Client: My target is the head-tail connector protein from an unclassified Paracoccus: MVQLVDLDEIKAALRIDGDDEDAALELLCEAVSEAVIAYLKSGADAFIEDGEVPSGAVVPNRVKVATIYWIGVLRRNPDNDTEGAFQLGYPPLPVVSMLYQMRDPALA

My starting antibody Fv is: VH: QVQLVQSGAEVKKPGSSVKVSCKASGGSFSFDAISWVRQAPGQGLEWMGSIVPIFDVQNYAQKFQGRVTITADESTSTAYMELSSLRSEDTAVYYCARLSLRYFDHWGQGTLVTVSS VL: DIQMTQSPSSVSASVGDRVTITCRASQGINNMLNWYQQKPGKAPKLLIYAASTLHSGVPSRFSGSGSGTDFTLTISSLQPEDFATYYCQQVPDILTFGQGTKVEIK

Predicted complex (target, then binder):
């Protein structure tokens, strides 16, 4: 439902050519976007309202990069979860390291 | 298979800067999260910061914010950590380490940086 | 910030002894805790992740338990090669290590 990044942004950042993966990438984007919002908790309120990105709201670049990183992880290993990267509701540690400061009330 | 090889030991004066390199092989460097962790003599491990090279996104521990700069060069598969305004308390072994999805799975051999007059 | 407290700071034990090391988090971290072993002059090596999952190639005498705030690393029968310092690491925020526990054989 909600998407924090556009398909074009995902493909550019992950250096993906062509359209063969578009449906899979859209599904991953929805799943990862939901997980990122859950991780940020109230930190997402700056750009999420009623489960959607309001018209005119800007998703911070760091949130977009973390979302794309996570999509890239799942894309590379869709059937292999060798390190628990795809556990429910908790991000890979590189995503945590990108987003931790946005959970800080002093910066929100 | 993944290997991280760091630059050699350095002796520095207080107030100067040091730049330590970490060359990766055997992995997908651009998508790896590379972190720097230091260990002062007889002390524990202290995380300093990380980079994800493909996005050029750095994260720094608050203690080092403003003094540390972490960079990466995808063409040489090399990460760098530069620490400025060195003090004697910065004497430590500096490790680079690959942050997998749940833990540090590969470590460099460490680089001793000694800060003394 | 989540603080990690390890105890004891050191332990002296004989070969064959059971050794228990504890780590306490200042806030709940579910099972998001790792254990590392570091021998003198070497980089740390992962032993356990997700509180209780043994990393590939780690001897079965090592085990981890706990969740929430209190975690334990156990060496069921200490071997000479287990002389090392052991660190816990919390992972829900910025990758904080415990201060370490030195295990001395003898």
């Amino acid at each position: 439902m909600v998407q924090l990044v556009d398909l074009d942004e995902i493909k550019a950042a992950l250096r993906i050519d062509g359209d063969d993966e578009d449906a899979a990438l859209e599904l991953l984007c929805e799943a990862v976007s939901e997980a990122v919002i859950a991780y940020l908790k109230s930190g997402a309120d700056a750009f999420i309202e009623d489960g959607e990105v309001p018209s005119g709201a800007v998703v911070p670049n760091r949130v977009k990069v973390a979302t794309i990183y996570w999509i890239g992880v799942l894309r590379r290993n869709p059937d292999n979860d060798t390190e628990g990267a795809f556990q429910l509701g908790y991000p890979p540690l590189p995503v945590v390291s990108m987003l931790y400061q946005m959970r800080d009330p002093a910066l929100a | 298979q993944v290997q991280l090889v760091q630059s050699g030991a350095e002796v520095k004066k207080p107030g100067s800067s040091v730049k330590v390199s970490c060359k990766a092989s055997g992995g997908s460097f651009s998508f790896d999260a590379i972190s720097w962790v230091r260990q002062a003599p007889g002390q524990g491990l202290e995380w300093m910061g990380s980079i994800v090279p493909i996005f050029d996104v750095q994260n720094y521990a608050q203690k080092f914010q403003g003094r540390v700069t972490i960079t990466a060069d995808e063409s040489t598969s090399t990460a760098y950590m530069e620490l400025s305004s060195l003090r004697s308390e910065d004497t430590a072994v500096y490790y680079c380490a690959r942050l997998s999805l749940r833990y540090f799975d590969h470590w460099g051999q460490g680089t001793l940086v000694t800060v003394s007059s | 910030d989540i603080q990690m407290t390890q105890s004891p700071s050191s332990v002296s034990a004989s070969v064959g002894d059971r050794v228990t090391i504890t780590c306490r988090a200042s806030q709940g971290i579910n099972n998001m805790l790792n254990w590392y072993q570091q021998k003198p002059g070497k980089a740390p090596k992962l032993l356990i992740y997700a509180a209780s999952t043994l990393h590939s190639g780690v001897p079965s005498r090592f085990s981890g338990s706990g969740s929430g705030t209190d975690f334990t690393l156990t060496i069921s029968s200490l071997q000479p090669e287990d002389f090392a310092t052991y660190y816990c690491q919390q992972v829900p925020d910025i990758l904080t290590f415990g201060q370490g526990t030195k295990v001395e054989i003898k």

How does it sit?

Consultant: All structures and binding outcomes here are computed predictions, not measurements. Numbering is sequential along each chain; binder residues carry VH or VL, and the rest are the target's.

In CDR-H2, VH F55 lies against helical V65, I68 and Y69. In CDR-H3, VH L101 forms a backbone hydrogen bond with L93, while CDR-L3 meets Y90, L93 and Y100.

Client: VH S100 only grazes E83, L93 and P94. Is VH S100F likely to gain or lose affinity?

Consultant: Likely neither; predicted affinity holds, so the start remains the incumbent. The ring just brushes N77, apparently finding little to cover.

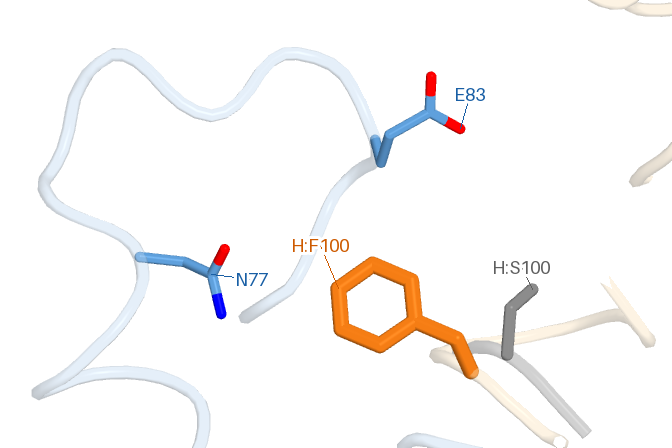
VH S100F near target N77 and E83, with the old side chain gray, the new one orange and target residues blue. These views use one predicted model apiece and draw its polar contacts as dashes; a bond that most other predictions lack is treated as absent in the text.

Client: VL I94 in CDR-L3 rests on Y100. Would ordering VL I94G give me a better binder?

Consultant: Yes, a better predicted binder, and the new incumbent. Glycine only skims V96 and Y100, while VH R102 gains contact with L88. The loop may benefit from extra room or backbone freedom.

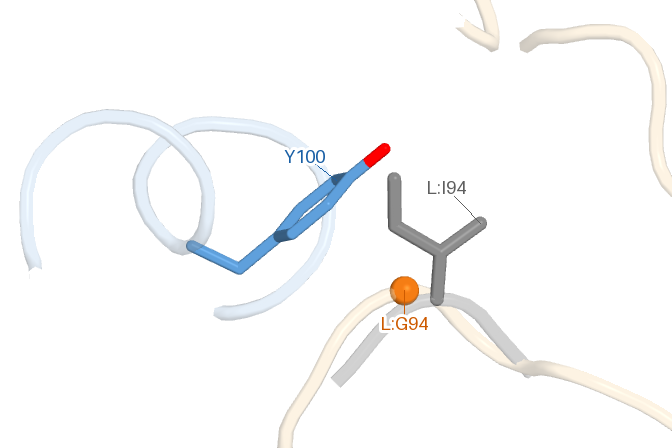
VL I94G beside target Y100.

Client: VH N59 hydrogen-bonds to R62 and touches S97 and M98. Real talk, is VH N59E bad news?

Consultant: No, the prediction is neutral, and the incumbent stays. Glutamate keeps the packing and forms a salt bridge with R62, perhaps only repaying the cost of shedding water.

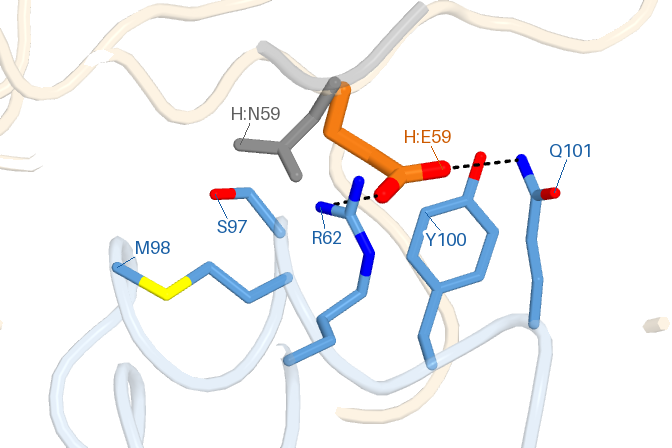
VH N59E with target R62, S97, M98, Y100 and Q101.

Client: VL D93 now lightly touches V96 and Y100. Does VL D93S gain or lose affinity?

Consultant: Affinity is expected to hold, leaving the incumbent in place. Serine makes the same glancing contacts, suggesting the charge contributes little in this design.

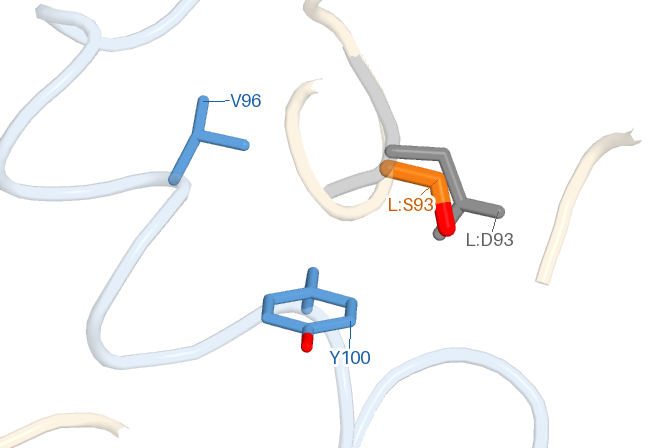
VL D93S beside target V96 and Y100.

Client: VL L95 sits against L93. Would VL L95G be a better binder to order?

Consultant: No, a worse one by prediction. Glycine has no lasting target contact, VH W47 leaves Y100, and VL P92 loses its backbone hydrogen bond to Y39. Leucine probably supports the surrounding interface.

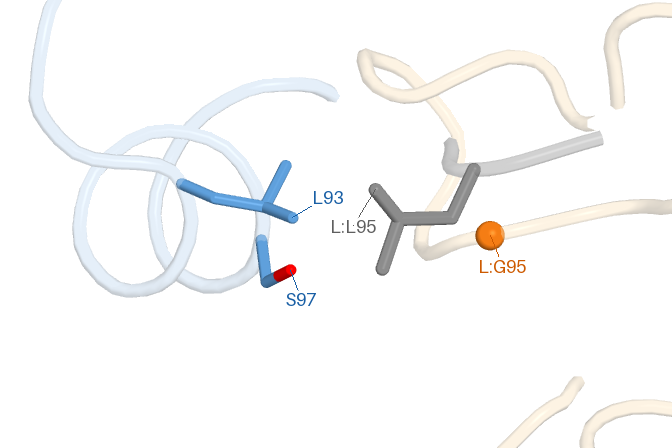
VL L95G near target L93 and S97.

Client: VH F31 in CDR-H1 contacts L14, Y69, G72 and R76. Is VH F31W bad news for binding?

Consultant: No, good news: predicted binding rises, making this the incumbent. Tryptophan meets the same residues, and its larger ring may cover them more fully. Nearby, VH V57 gains contact with M98, though VH I54 leaves R15.

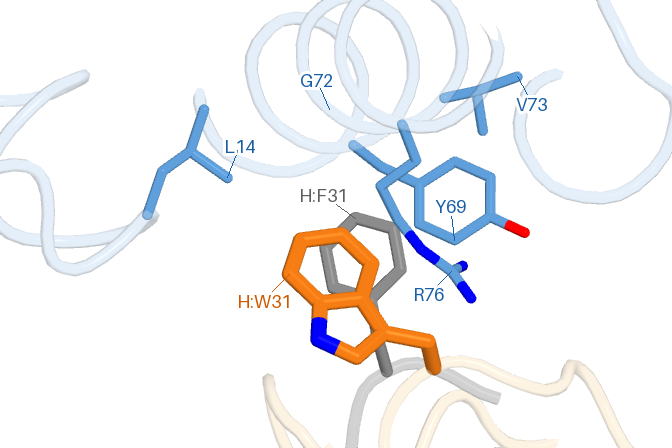
VH F31W among target L14, Y69, G72, V73 and R76.

Client: VH F55 nestles against A13, V65, I68 and Y69. How do you assess VH F55Y?

Consultant: It is predicted to lose affinity. Tyrosine keeps only V65 and Y69, and VH W31 loses Y69 and G72. The added hydroxyl may fit this nonpolar patch poorly and shift its neighbors.

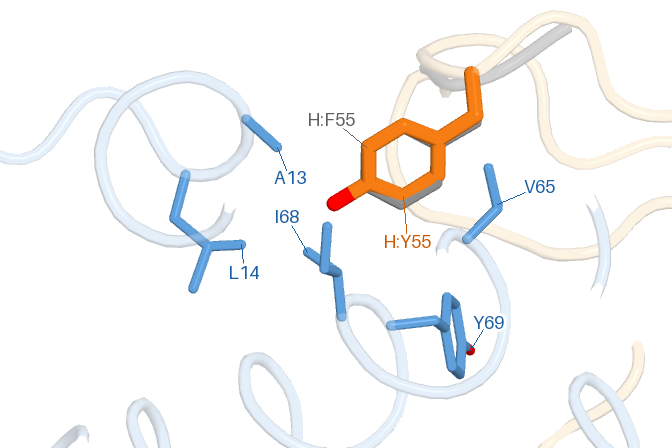
VH F55Y with target A13, L14, V65, I68 and Y69.

Client: Would replacing that same ring through VH F55N give me a better binder?

Consultant: No, a far worse predicted binder. Asparagine touches only V65, and VH W31 loses R76. A small polar amide presumably cannot replace the ring's broad hydrophobic surface.

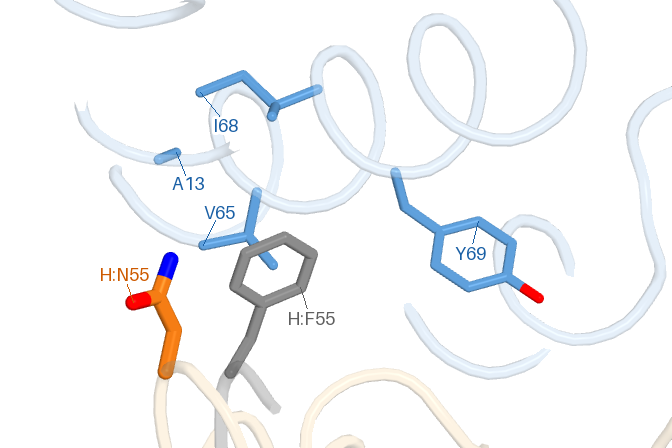
VH F55N with target A13, V65, I68 and Y69.

Client: And is VH F55I, on the same patch, bad news?

Consultant: Yes, modelled binding suffers. Isoleucine holds V65 and Y69 and adds M98, but gives up A13 and I68. Hydrophobicity alone seems insufficient without phenylalanine's shape and reach.

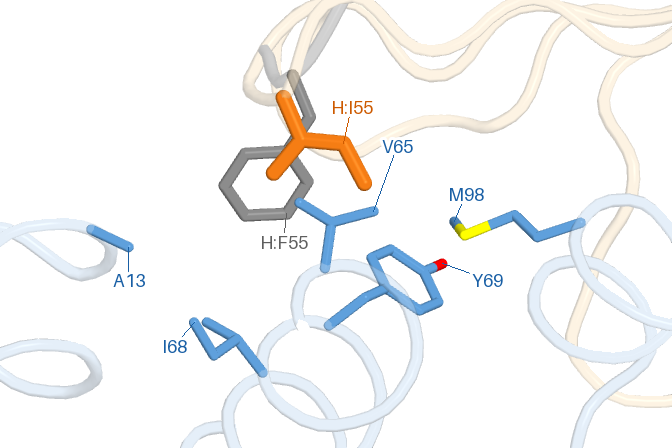
VH F55I with target A13, V65, I68, Y69 and M98.

Client: VL G94 hardly contacts Y100. Is VL G94P likely to gain or lose affinity?

Consultant: It is predicted to lose a great deal. Proline presses against Y100, while VH R102 loses its hydrogen bond to the A85 backbone. The rigid ring may forbid a loop shape that glycine allows.

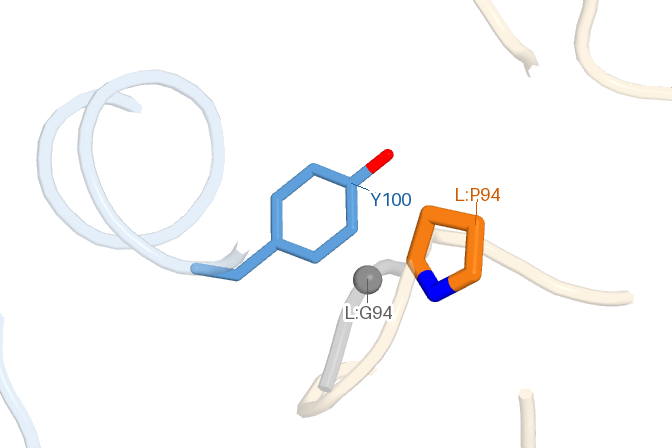
VL G94P beside target Y100.

Client: The VL P92 backbone hydrogen-bonds to Y39. Would ordering VL P92M improve on what I have?

Consultant: Yes, it is predicted to bind better and becomes the incumbent. The Y39 bond persists and VL D93 gains a salt bridge with R103, though VH R102 leaves L88. Removing proline's constraint may let the loop settle more favorably.

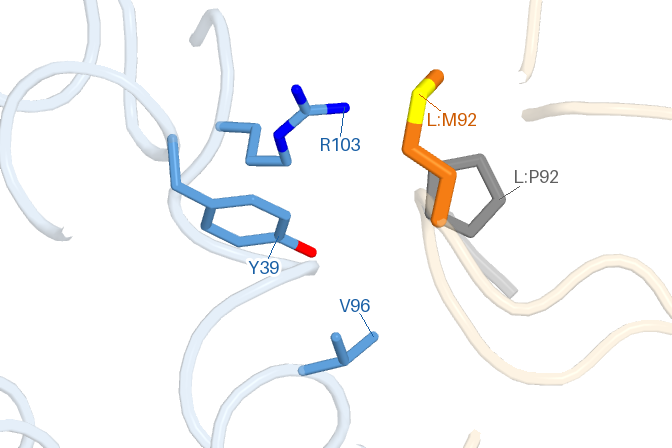
VL P92M near target Y39, V96 and R103.

Client: VL G94 now skims V96 and Y100. Frankly, is VL G94D bad news?

Consultant: Yes, predicted binding suffers. Aspartate lies against Y100, but despite new contacts elsewhere, the salt bridge from VL D93 to R103 disappears. A side chain here probably rearranges the loop.

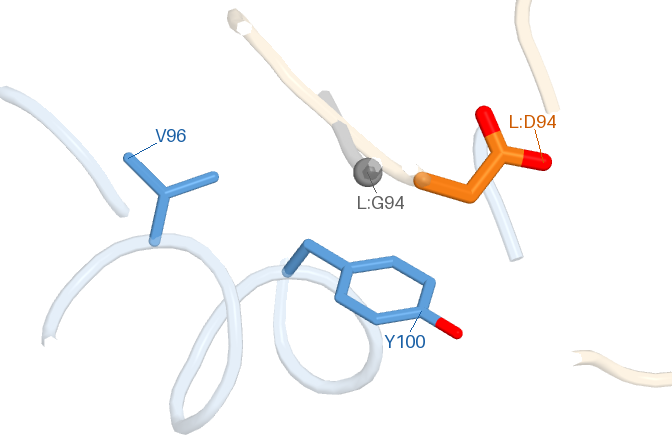
VL G94D beside target V96 and Y100.

Client: Framework residue VL Y49 grazes T82 and E83. Should VL Y49M gain or lose affinity?

Consultant: Neither is expected, so the incumbent stands. Methionine makes no consistent target contact, and VH R102 loses its bond to the E83 backbone. This peripheral position seems to contribute little.

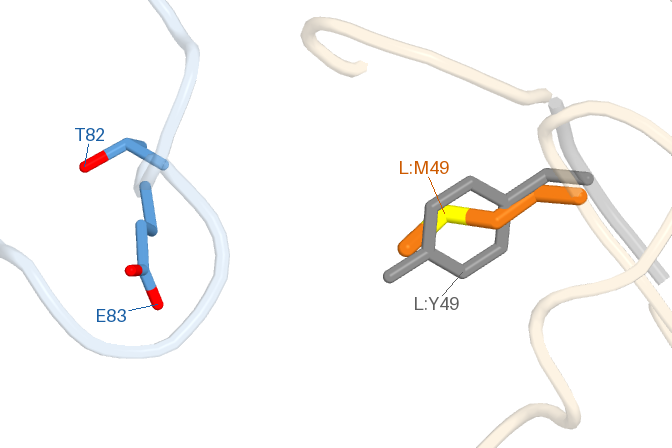
VL Y49M near target T82 and E83.

Client: VH N59 hydrogen-bonds to R62 and S97 and rests against S97 and M98. Would VH N59V buy me a better binder?

Consultant: No, an equivalent one by prediction, so asparagine stays. Valine retains the packing without those hydrogen bonds, suggesting they bring little net benefit.

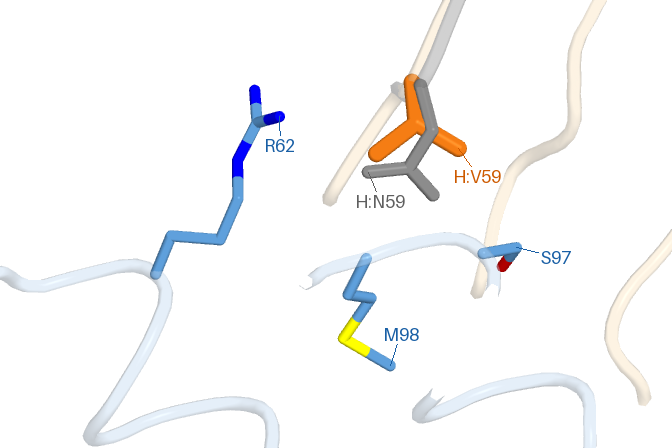
VH N59V with target R62, S97 and M98.

Client: VH F55 currently covers V65, I68 and Y69. Does VH F55E spell trouble?

Consultant: Yes, computed binding weakens. Glutamate hydrogen-bonds to N61 and keeps V65, but loses I68 and Y69. The polar bond apparently cannot make up for lost aromatic packing.

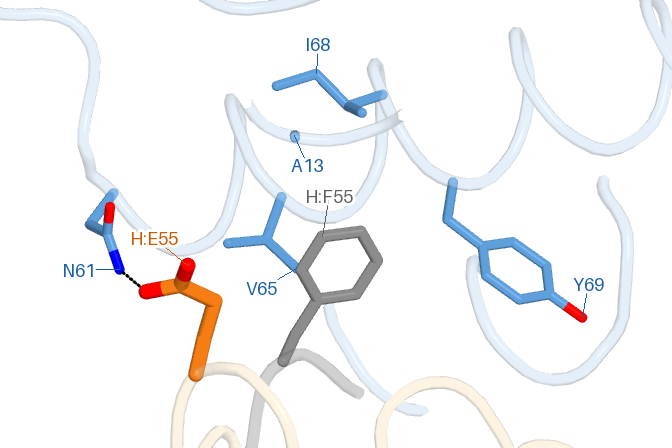
VH F55E with target A13, N61, V65, I68 and Y69.

Client: VH V57 touches V65 and M98. Which way is affinity likely to go with VH V57Y?

Consultant: It is predicted to hold, leaving the incumbent unchanged. Tyrosine keeps both contacts and adds packing and a hydrogen bond with R62. However, VH Q58 and VH N59 lose their bonds to R62, so the trade probably evens out.

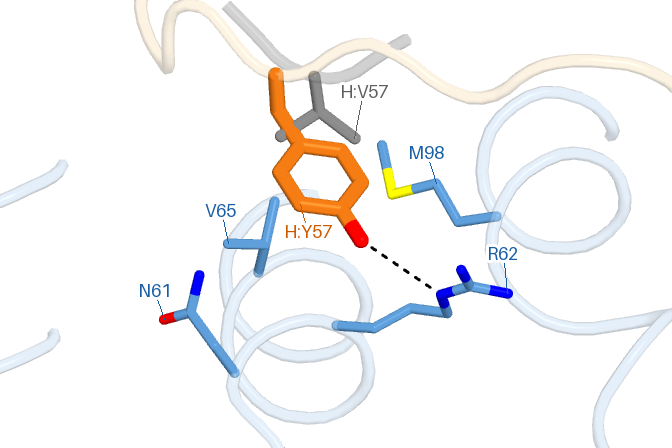
VH V57Y with target N61, R62, V65 and M98.

Client: Back at VL G94, with its faint contacts to V96 and Y100, would ordering VL G94L give me a better binder?

Consultant: No, a much worse predicted binder. Leucine leans on Y100, but hydrogen bonds from VL M92 to Y39 and VH R102 to the E83 backbone vanish. Its bulk probably displaces the loop.

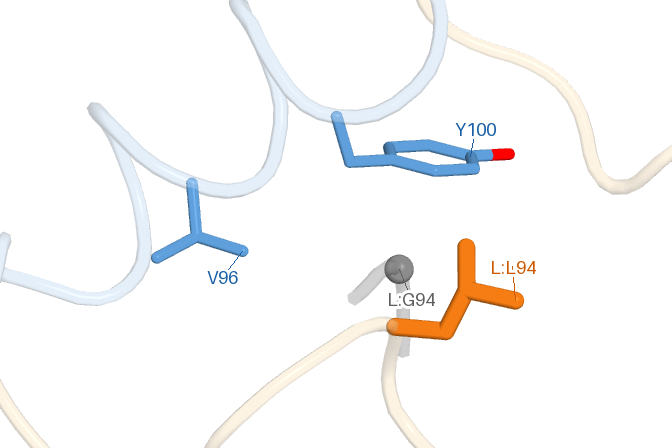
VL G94L beside target V96 and Y100.

Client: Which design comes out best overall?

Consultant: The one carrying the mutations VL I94G, VH F31W and VL P92M. It is predicted to bind far better than the start, with a confidently modelled interface.

Its sequence is: VH: QVQLVQSGAEVKKPGSSVKVSCKASGGSFSWDAISWVRQAPGQGLEWMGSIVPIFDVQNYAQKFQGRVTITADESTSTAYMELSSLRSEDTAVYYCARLSLRYFDHWGQGTLVTVSS VL: DIQMTQSPSSVSASVGDRVTITCRASQGINNMLNWYQQKPGKAPKLLIYAASTLHSGVPSRFSGSGSGTDFTLTISSLQPEDFATYYCQQVMDGLTFGQGTKVEIK

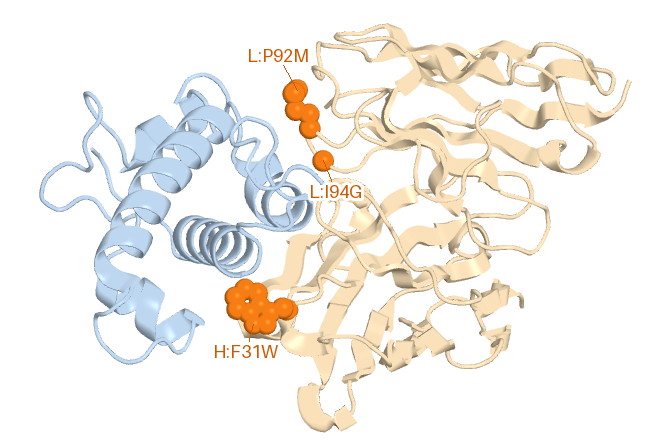
The whole final complex, with the target pale blue, the binder pale orange and side chains that differ from the start as orange spheres.

Client: So what does this target want from a binder?

Consultant: The predictions favor aromatic rings against its helices: tryptophan at VH 31 over L14, Y69 and R76, and phenylalanine at VH 55 over V65, I68 and Y69. In CDR-L3, they favor methionine over proline at VL 92, glycine at VL 94 and leucine over glycine at VL 95. VH L99, VH L101 and VH R102 grip the stretch from Y90 to P94, though no variant tests them.

They disfavor tyrosine, isoleucine, asparagine and glutamate at VH 55, and every side chain tried at VL 94, especially proline and leucine, even though each touches Y100 more than glycine does. The mutations at VH 57, VH 59, VH 100, VL 49 and VL 93 make little difference, including those offering new bonds to R62. Overall, the predictions favor well-fitted hydrophobic packing from VH and room for CDR-L3 beside the target's Y100.